The starting design is a nanobody modelled against the addiction module antidote protein from Enterobacterales, resting all three CDR loops on a largely helical patch. Every structure and binding outcome described here is computed, not measured.

Target sequence: MKMNKTKEVNSVAANGNFSRSVDHDAAMIAELRADPDYAEIYLQTALEDIYEEGGIPSFLTALRRVVEARGGIGEISKKSGLSRQQLYKTLSESGNPTLSTLTEITRAAGVRLTSSIHI

Starting nanobody: EVQLVESGGGVVQPGRSLRLSCAASGFTFSSYDMHWVRQAPGKGLEWIGNIMVWGFTKYNPSLKSLVTISRDDSTNTLYLQMNSLRAEDTAIYYCARDDVDSPDWVYDYWGKGTLVTVSS

In silico complex, binder last:
Amino acid sequence: MKMNKTKEVNSVAANGNFSRSVDHDAAMIAELRADPDYAEIYLQTALEDIYEEGGIPSFLTALRRVVEARGGIGEISKKSGLSRQQLYKTLSESGNPTLSTLTEITRAAGVRLTSSIHI
Amino acid sequence: EVQLVESGGGVVQPGRSLRLSCAASGFTFSSYDMHWVRQAPGKGLEWIGNIMVWGFTKYNPSLKSLVTISRDDSTNTLYLQMNSLRAEDTAIYYCARDDVDSPDWVYDYWGKGTLVTVSS
């Protein structure tokens, strides 16, 4: 049995109690959503720290939060052409995205890693 | 084989609370976004909300203050907590699995439902 539903309004920030880890993500996502310029700075800061211990998982976590702030996984999936399944895998703590995949995600989110980043 | 089995329905008085469960089997529960949907007598399907793989929830704005969705990936169980129940909450409640293959919601499996009747 199948049922299709058109996209619903995102209401994450308006809801009541969550687990402690979800509460932290929701607070950060609300802050990123309220200040679009901060989202780009936030992601750039995580990228600058990528060489530190745990930098790659931390950067992927930051990108996940930006994805949620910029319309959520469904919206980013539409704009990037990546399935939600691919995004979940790519942005997990053990994810290993290609540079091409990172570019697709950041373009879809409307953020740039930096204007001075060289590959 | 994918199976979703709802439970916890029954007759309740207005103003009371009720928690529904959905037992999932036959797939990796933690890898799928999950939804609750209901159908009141003589009406179409109404989306209640979802909980995503990352743990975030979204709710139908008309129900947001009355419901909470949670999941326990260690027991493969989805929950719907409903508070301050009203007569209009009388419905069959279904859990549904999102296939997560596309950006849009596509429910590829759902259960038989559990009936909730809110009556004085």

Numbering runs sequentially along each chain, without an antibody scheme. The binder's Asp33 (CDR1) and Asp98 (CDR3) form salt bridges with target Arg84, while its Trp54 (CDR2) lies against target Arg64, Glu68, Ile73, Tyr88 and Leu91. Each round changes the working design, the best nanobody so far, and is judged against it.

What does Val100Ile do in CDR3? The modelled interaction gets stronger, and the change is kept. Valine touches target Arg84 and shares a backbone hydrogen bond with target Gln85. In a shifted pose, isoleucine lacks that bond but rests against both residues, suggesting that its extra carbon fills space. Binder Met52 and Lys58 also gain contacts.

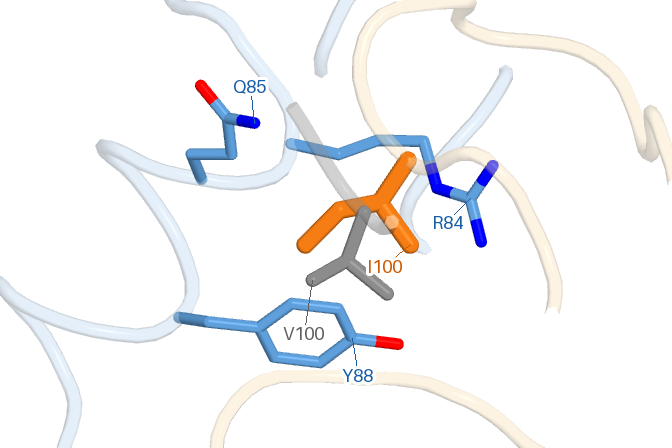
Val100Ile, with the old side chain gray, the new one orange, and target Arg84, Gln85 and Tyr88 blue. The close-ups each come from a single predicted structure, whose polar contacts are dashed; the discussion ignores those that don't recur across predictions.

How does Asp104Trp, in the same loop, fare? It is predicted to bind far worse and is dropped. The aspartate forms salt bridges with target Lys7 and Lys78, which a bulky, neutral ring cannot replace. That may explain the loss, though the variant has no reliable pose.

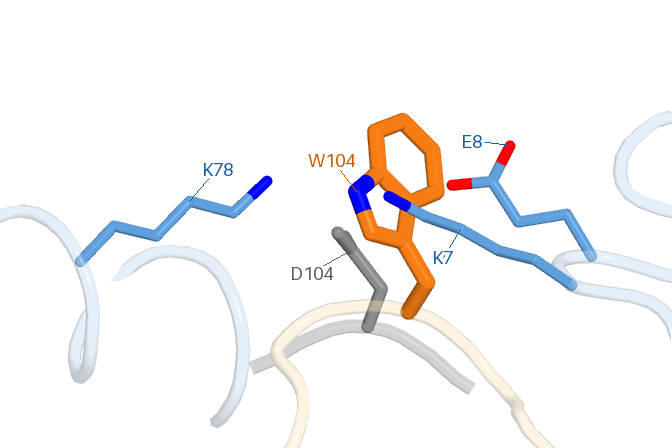
Asp104Trp overlaid on the earlier pose, near target Lys7, Glu8 and Lys78.

What follows from Val53Ile + Trp54Ala in CDR2? The pair is predicted to destabilize the complex greatly and is set aside. Beforehand, both residues touch target Tyr88, and the tryptophan also covers target Arg64, Val67, Ile73 and Leu91. The variant cannot be placed with confidence. Losing the large ring is a plausible cause, but the changes are not separated.

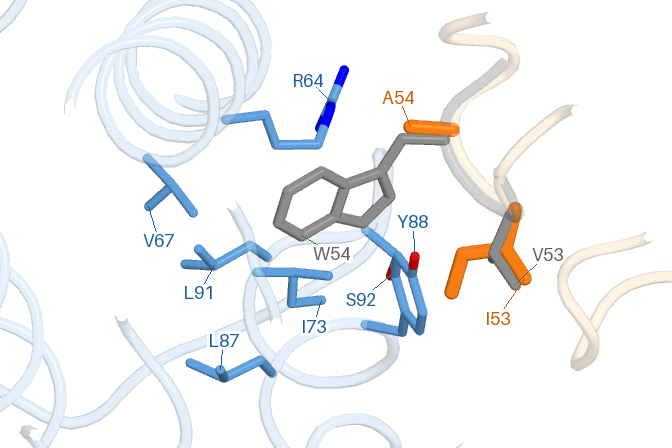
Val53Ile + Trp54Ala overlaid on the earlier pose, near target Arg64, Ile73, Tyr88 and Leu91.

Does Met52Asp in CDR2 make a difference? It is predicted to boost binding and joins the working design. Methionine lies against target Ile73 and Tyr88, whereas aspartate, in a different pose, sits near target Glu68. Like charges should repel, so these contacts do not explain the gain.

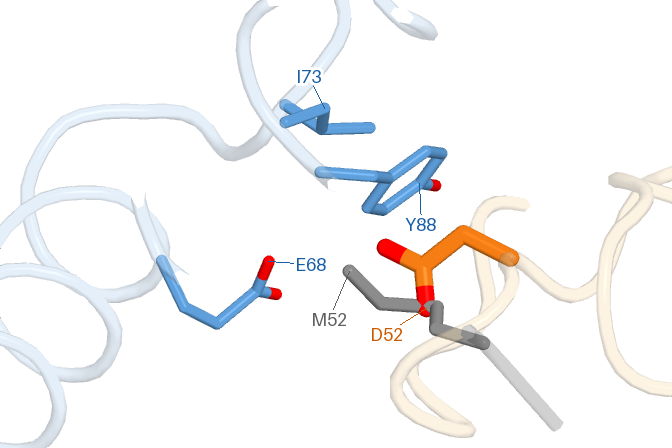
Met52Asp beside target Glu68, Ile73 and Tyr88.

What about Val53Trp + Phe56Asp, both in CDR2? The modelled interaction gets much weaker, with no dependable pose, and neither change is kept. Val53 touches target Tyr88 and makes a backbone hydrogen bond to it, while Phe56 meets target Asp25, Ile29 and Glu68. Crowding at the first site or charge repulsion at the second could be responsible.

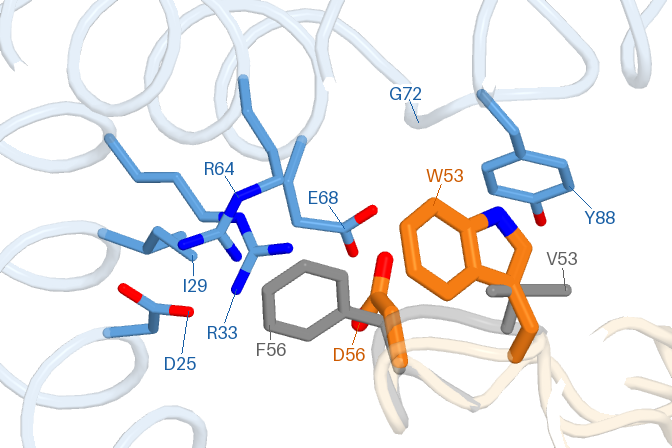
Val53Trp + Phe56Asp overlaid on the earlier pose, near target Asp25, Ile29, Glu68 and Tyr88.

How does the complex respond to Lys58Gln in CDR2? The change is predicted to diminish binding, so lysine stays. Although close to the positive target Arg33, lysine forms a salt bridge with target Glu68. Glutamine only grazes target Lys7 and Glu8 in a shifted pose, and the lost charge pairing may outweigh contacts gained elsewhere.

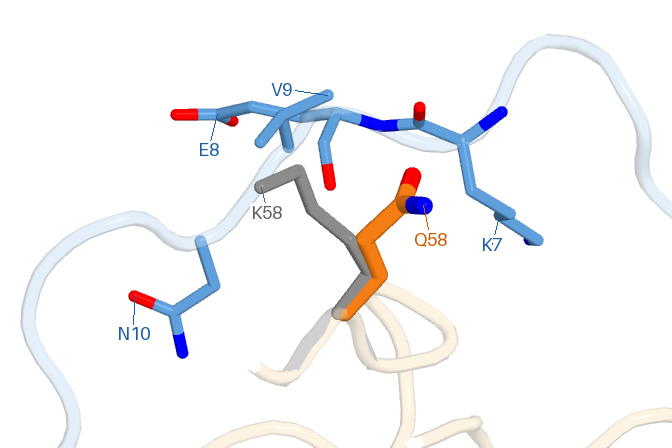
Lys58Gln, with the old binder overlaid on the new pose, near target Lys7 and Glu8.

Where does Trp54Phe + Phe56Thr lead? This variant is predicted to bind worse and is not taken up. The smaller ring at 54 retains target Arg64, Ile73, Tyr88 and Leu91 but loses Val67, and threonine at 56 reaches only target Glu68. The pose moves and binder Lys58 loses its salt bridge, leaving several possible causes.

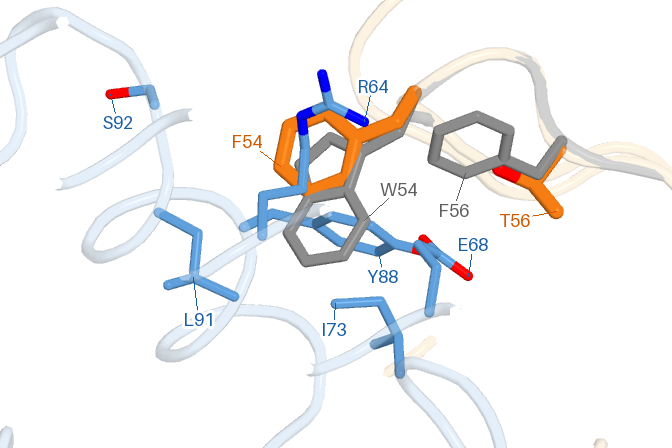
Trp54Phe + Phe56Thr, with the old binder overlaid on the new pose, near target Arg64, Glu68, Ile73 and Tyr88.

What happens with Val53Asp alone? Predicted binding is far worse, and valine remains. No trustworthy pose emerges, but valine sits against the ring of target Tyr88, where a charged group would probably pay heavily for shedding its water.

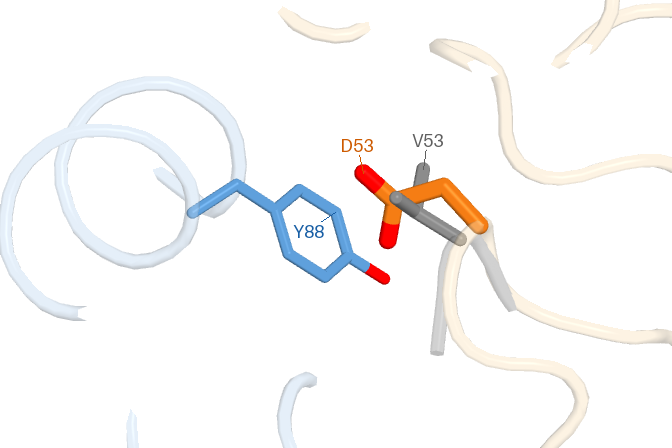
Val53Asp overlaid on the earlier pose, beside target Tyr88.

What is the effect of Pro103Thr + Tyr109Gln in CDR3? Together they are predicted to stabilize the complex, and both carry forward. Threonine keeps proline's contacts with target Ser77 and Lys78 and adds target Gly81. Position 109 has no lasting target contact before or after. The added contact may help, but neither change can be credited alone.

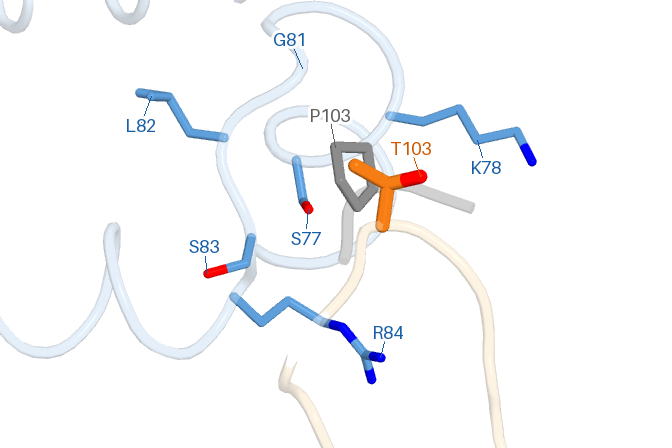
Pro103Thr beside target Ser77, Lys78 and Gly81.

How does Trp54Gln compare? The modelled interaction gets much weaker, so tryptophan is retained. Glutamine still reaches target Arg64 and Tyr88 but loses Ile73 and Leu91, and the pose shifts. This hydrophobic patch appears to need a broad nonpolar face that an amide cannot supply.

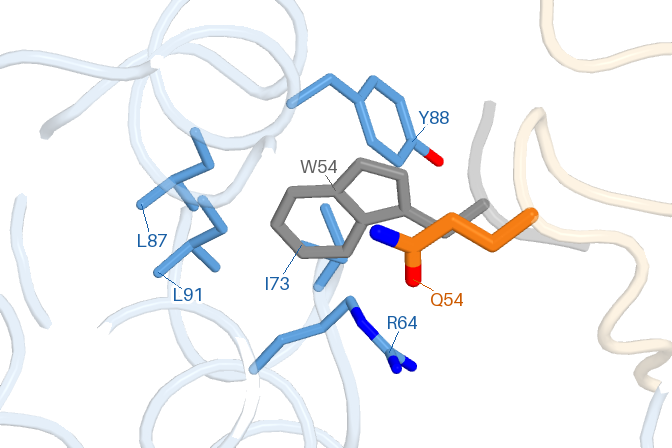
Trp54Gln among target Arg64, Ile73, Tyr88 and Leu91.

What does Val53Ile + Trp54Ala do in the present working design? Again it is predicted to bind far worse and is discarded, with no reliable pose. The changes adopted since evidently cannot compensate for disturbing the residues that cover target Arg64, Ile73, Tyr88 and Leu91.

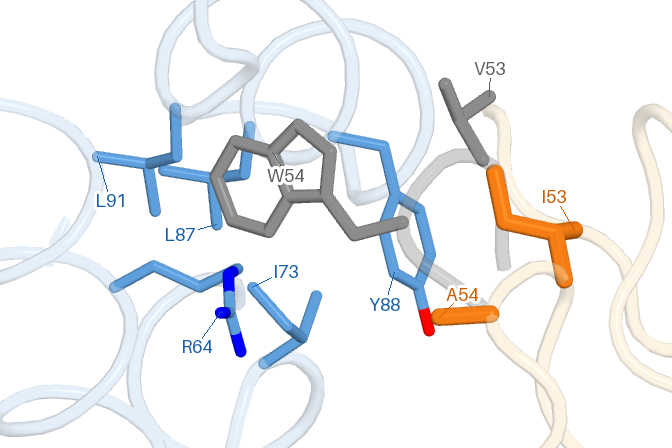
Val53Ile + Trp54Ala near target Arg64, Ile73, Tyr88 and Leu91.

Does Ser102Asn in CDR3 matter? Predicted binding is about the same, and serine stays. Both residues make a backbone hydrogen bond with target Arg84. Asparagine adds another as the pose shifts, and binder Asp101 gains one to target Ser83, so extra hydrogen bonds need not bring a net benefit.

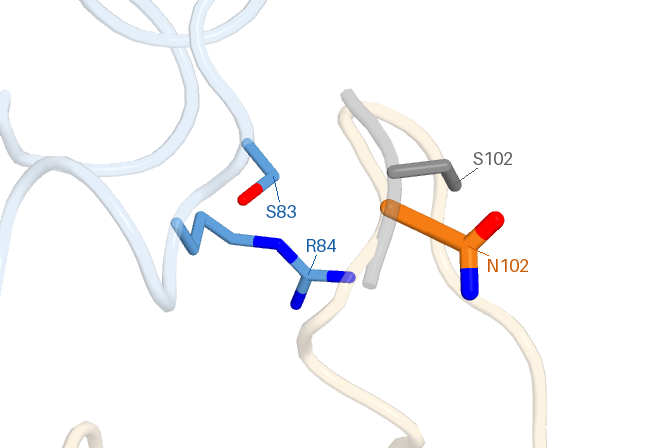
Ser102Asn beside target Ser83 and Arg84.

What comes of Asp33Ser in CDR1? It is predicted to diminish binding sharply and is rejected. Serine preserves the hydrogen bond to target Tyr88 but gives up close packing there, along with the salt bridge to target Arg84. The pose also moves. The negative charge seems to matter in a way that a hydroxyl cannot match.

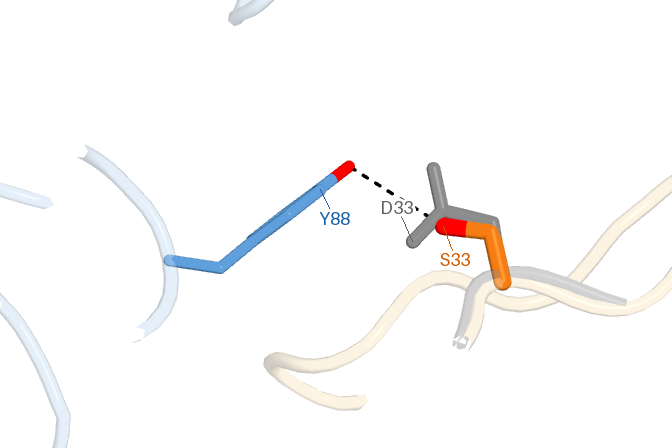
Asp33Ser, with the old binder overlaid on the new pose, beside target Tyr88.

How does Phe56Ser + Asp99Thr, spanning CDR2 and CDR3, turn out? It is predicted to bind better and becomes the working design. Phenylalanine lies against target Ile29 and Glu68, whereas serine only brushes Glu68, and position 99 makes no stable target contact either way. In the shifted pose, binder Trp54 gains target Glu68, and binder Asp52 and Lys58 escape nearby like charges, though Lys58 loses its salt bridge. Reduced repulsion may contribute, but the round does not separate the two changes.

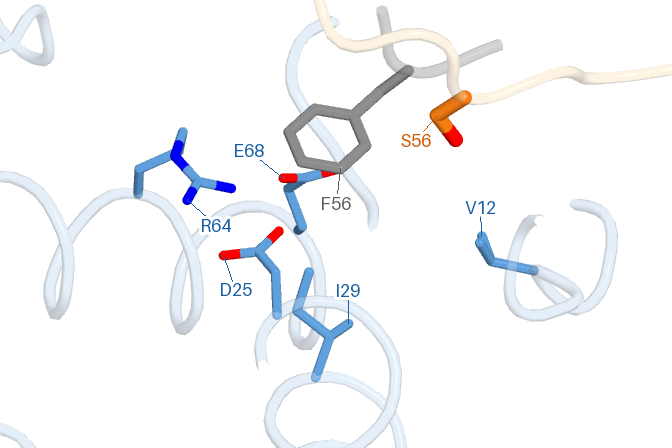
Phe56Ser near target Asp25, Ile29, Arg64 and Glu68.

What does Ile100Leu bring? The modelled interaction gets much weaker, and isoleucine holds its place. Both isomers touch target Arg84, Gln85 and Tyr88 and share a backbone hydrogen bond with Gln85. The contacts leave the loss unexplained, although branching next to the backbone may help shape the loop.

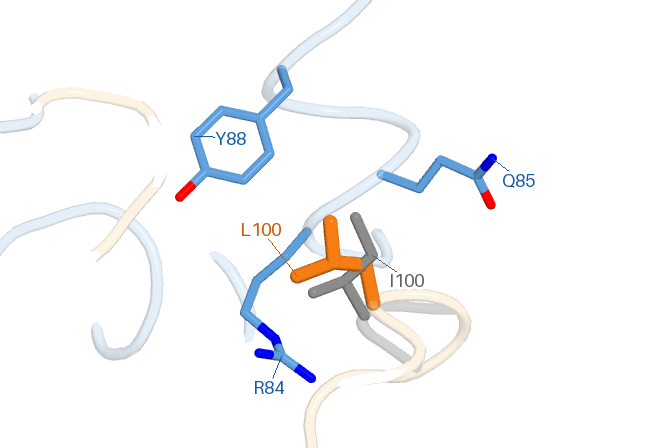
Ile100Leu beside target Arg84, Gln85 and Tyr88.

And Ile100Gln + Tyr107Leu, both in CDR3? The pair is predicted to destabilize the complex and is left behind. Glutamine keeps the backbone hydrogen bond to target Gln85 but no longer nestles against that residue. Position 107 has no consistent target contact in either form, though an indirect effect cannot be excluded.

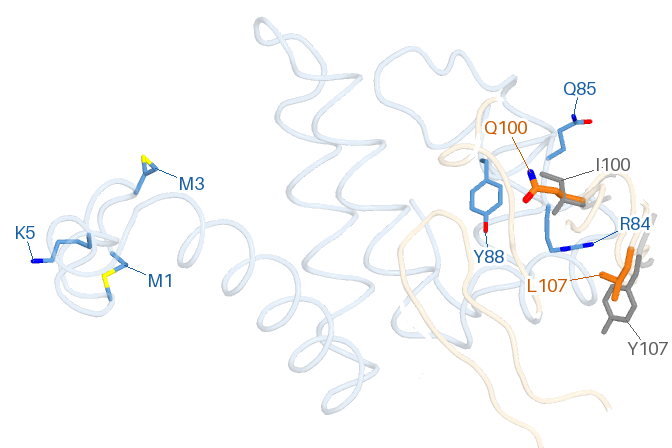
Ile100Gln + Tyr107Leu with target Met3, Arg84, Gln85 and Tyr88.

How does Trp105Val in CDR3 perform? The modelled interaction is essentially unchanged, and the working design stands. The pose shifts, but either side chain only skims target Arg84, which suggests that this tryptophan contributes little at the interface.

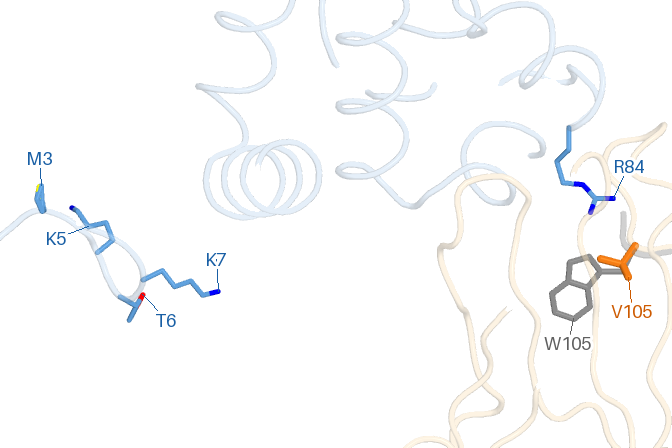
Trp105Val near target Met3, Lys5, Lys7 and Arg84.

What results from Tyr59Leu + Val106Glu, in CDR2 and CDR3? Predicted binding stays roughly level, and neither change is adopted. Neither position holds a steady contact with the target before or after, which fits that outcome.

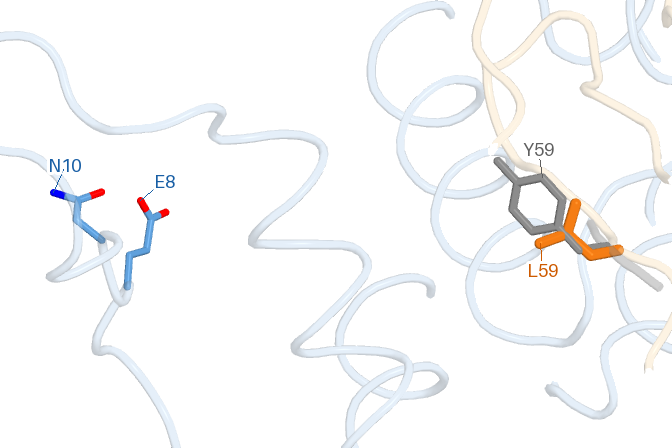
Tyr59Leu near target Glu8 and Asn10.

The best design overall carries Met52Asp + Phe56Ser + Asp99Thr + Val100Ile + Pro103Thr + Tyr109Gln. It is predicted to bind far better than the start, with a confidently modelled interface.

Final nanobody: EVQLVESGGGVVQPGRSLRLSCAASGFTFSSYDMHWVRQAPGKGLEWIGNIDVWGSTKYNPSLKSLVTISRDDSTNTLYLQMNSLRAEDTAIYYCARDTIDSTDWVYDQWGKGTLVTVSS

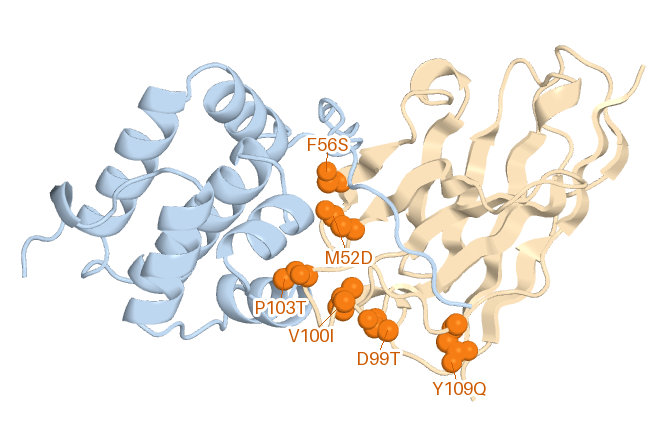
The whole final complex, with the target pale blue, the binder pale orange, and side chains that differ from the start as orange spheres.

The predictions favor a binder organized around target Arg84 and Tyr88. Acidic side chains at binder positions 33 and 98 pair with the arginine, a compact nonpolar valine at 53 meets the tyrosine, and tryptophan at 54 covers the patch formed by target Ile73, Tyr88 and Leu91. Isoleucine is the preferred fit at binder position 100, and aspartate is favored over methionine at 52 and over tryptophan at 104. Threonine at 103 and serine at 56 belong to favorable pairs, while 59, 105 and 106 appear tolerant. The predictions argue against removing the charge at 33, adding a negative one at 53, shrinking the ring at 54, or treating leucine as interchangeable with isoleucine at 100.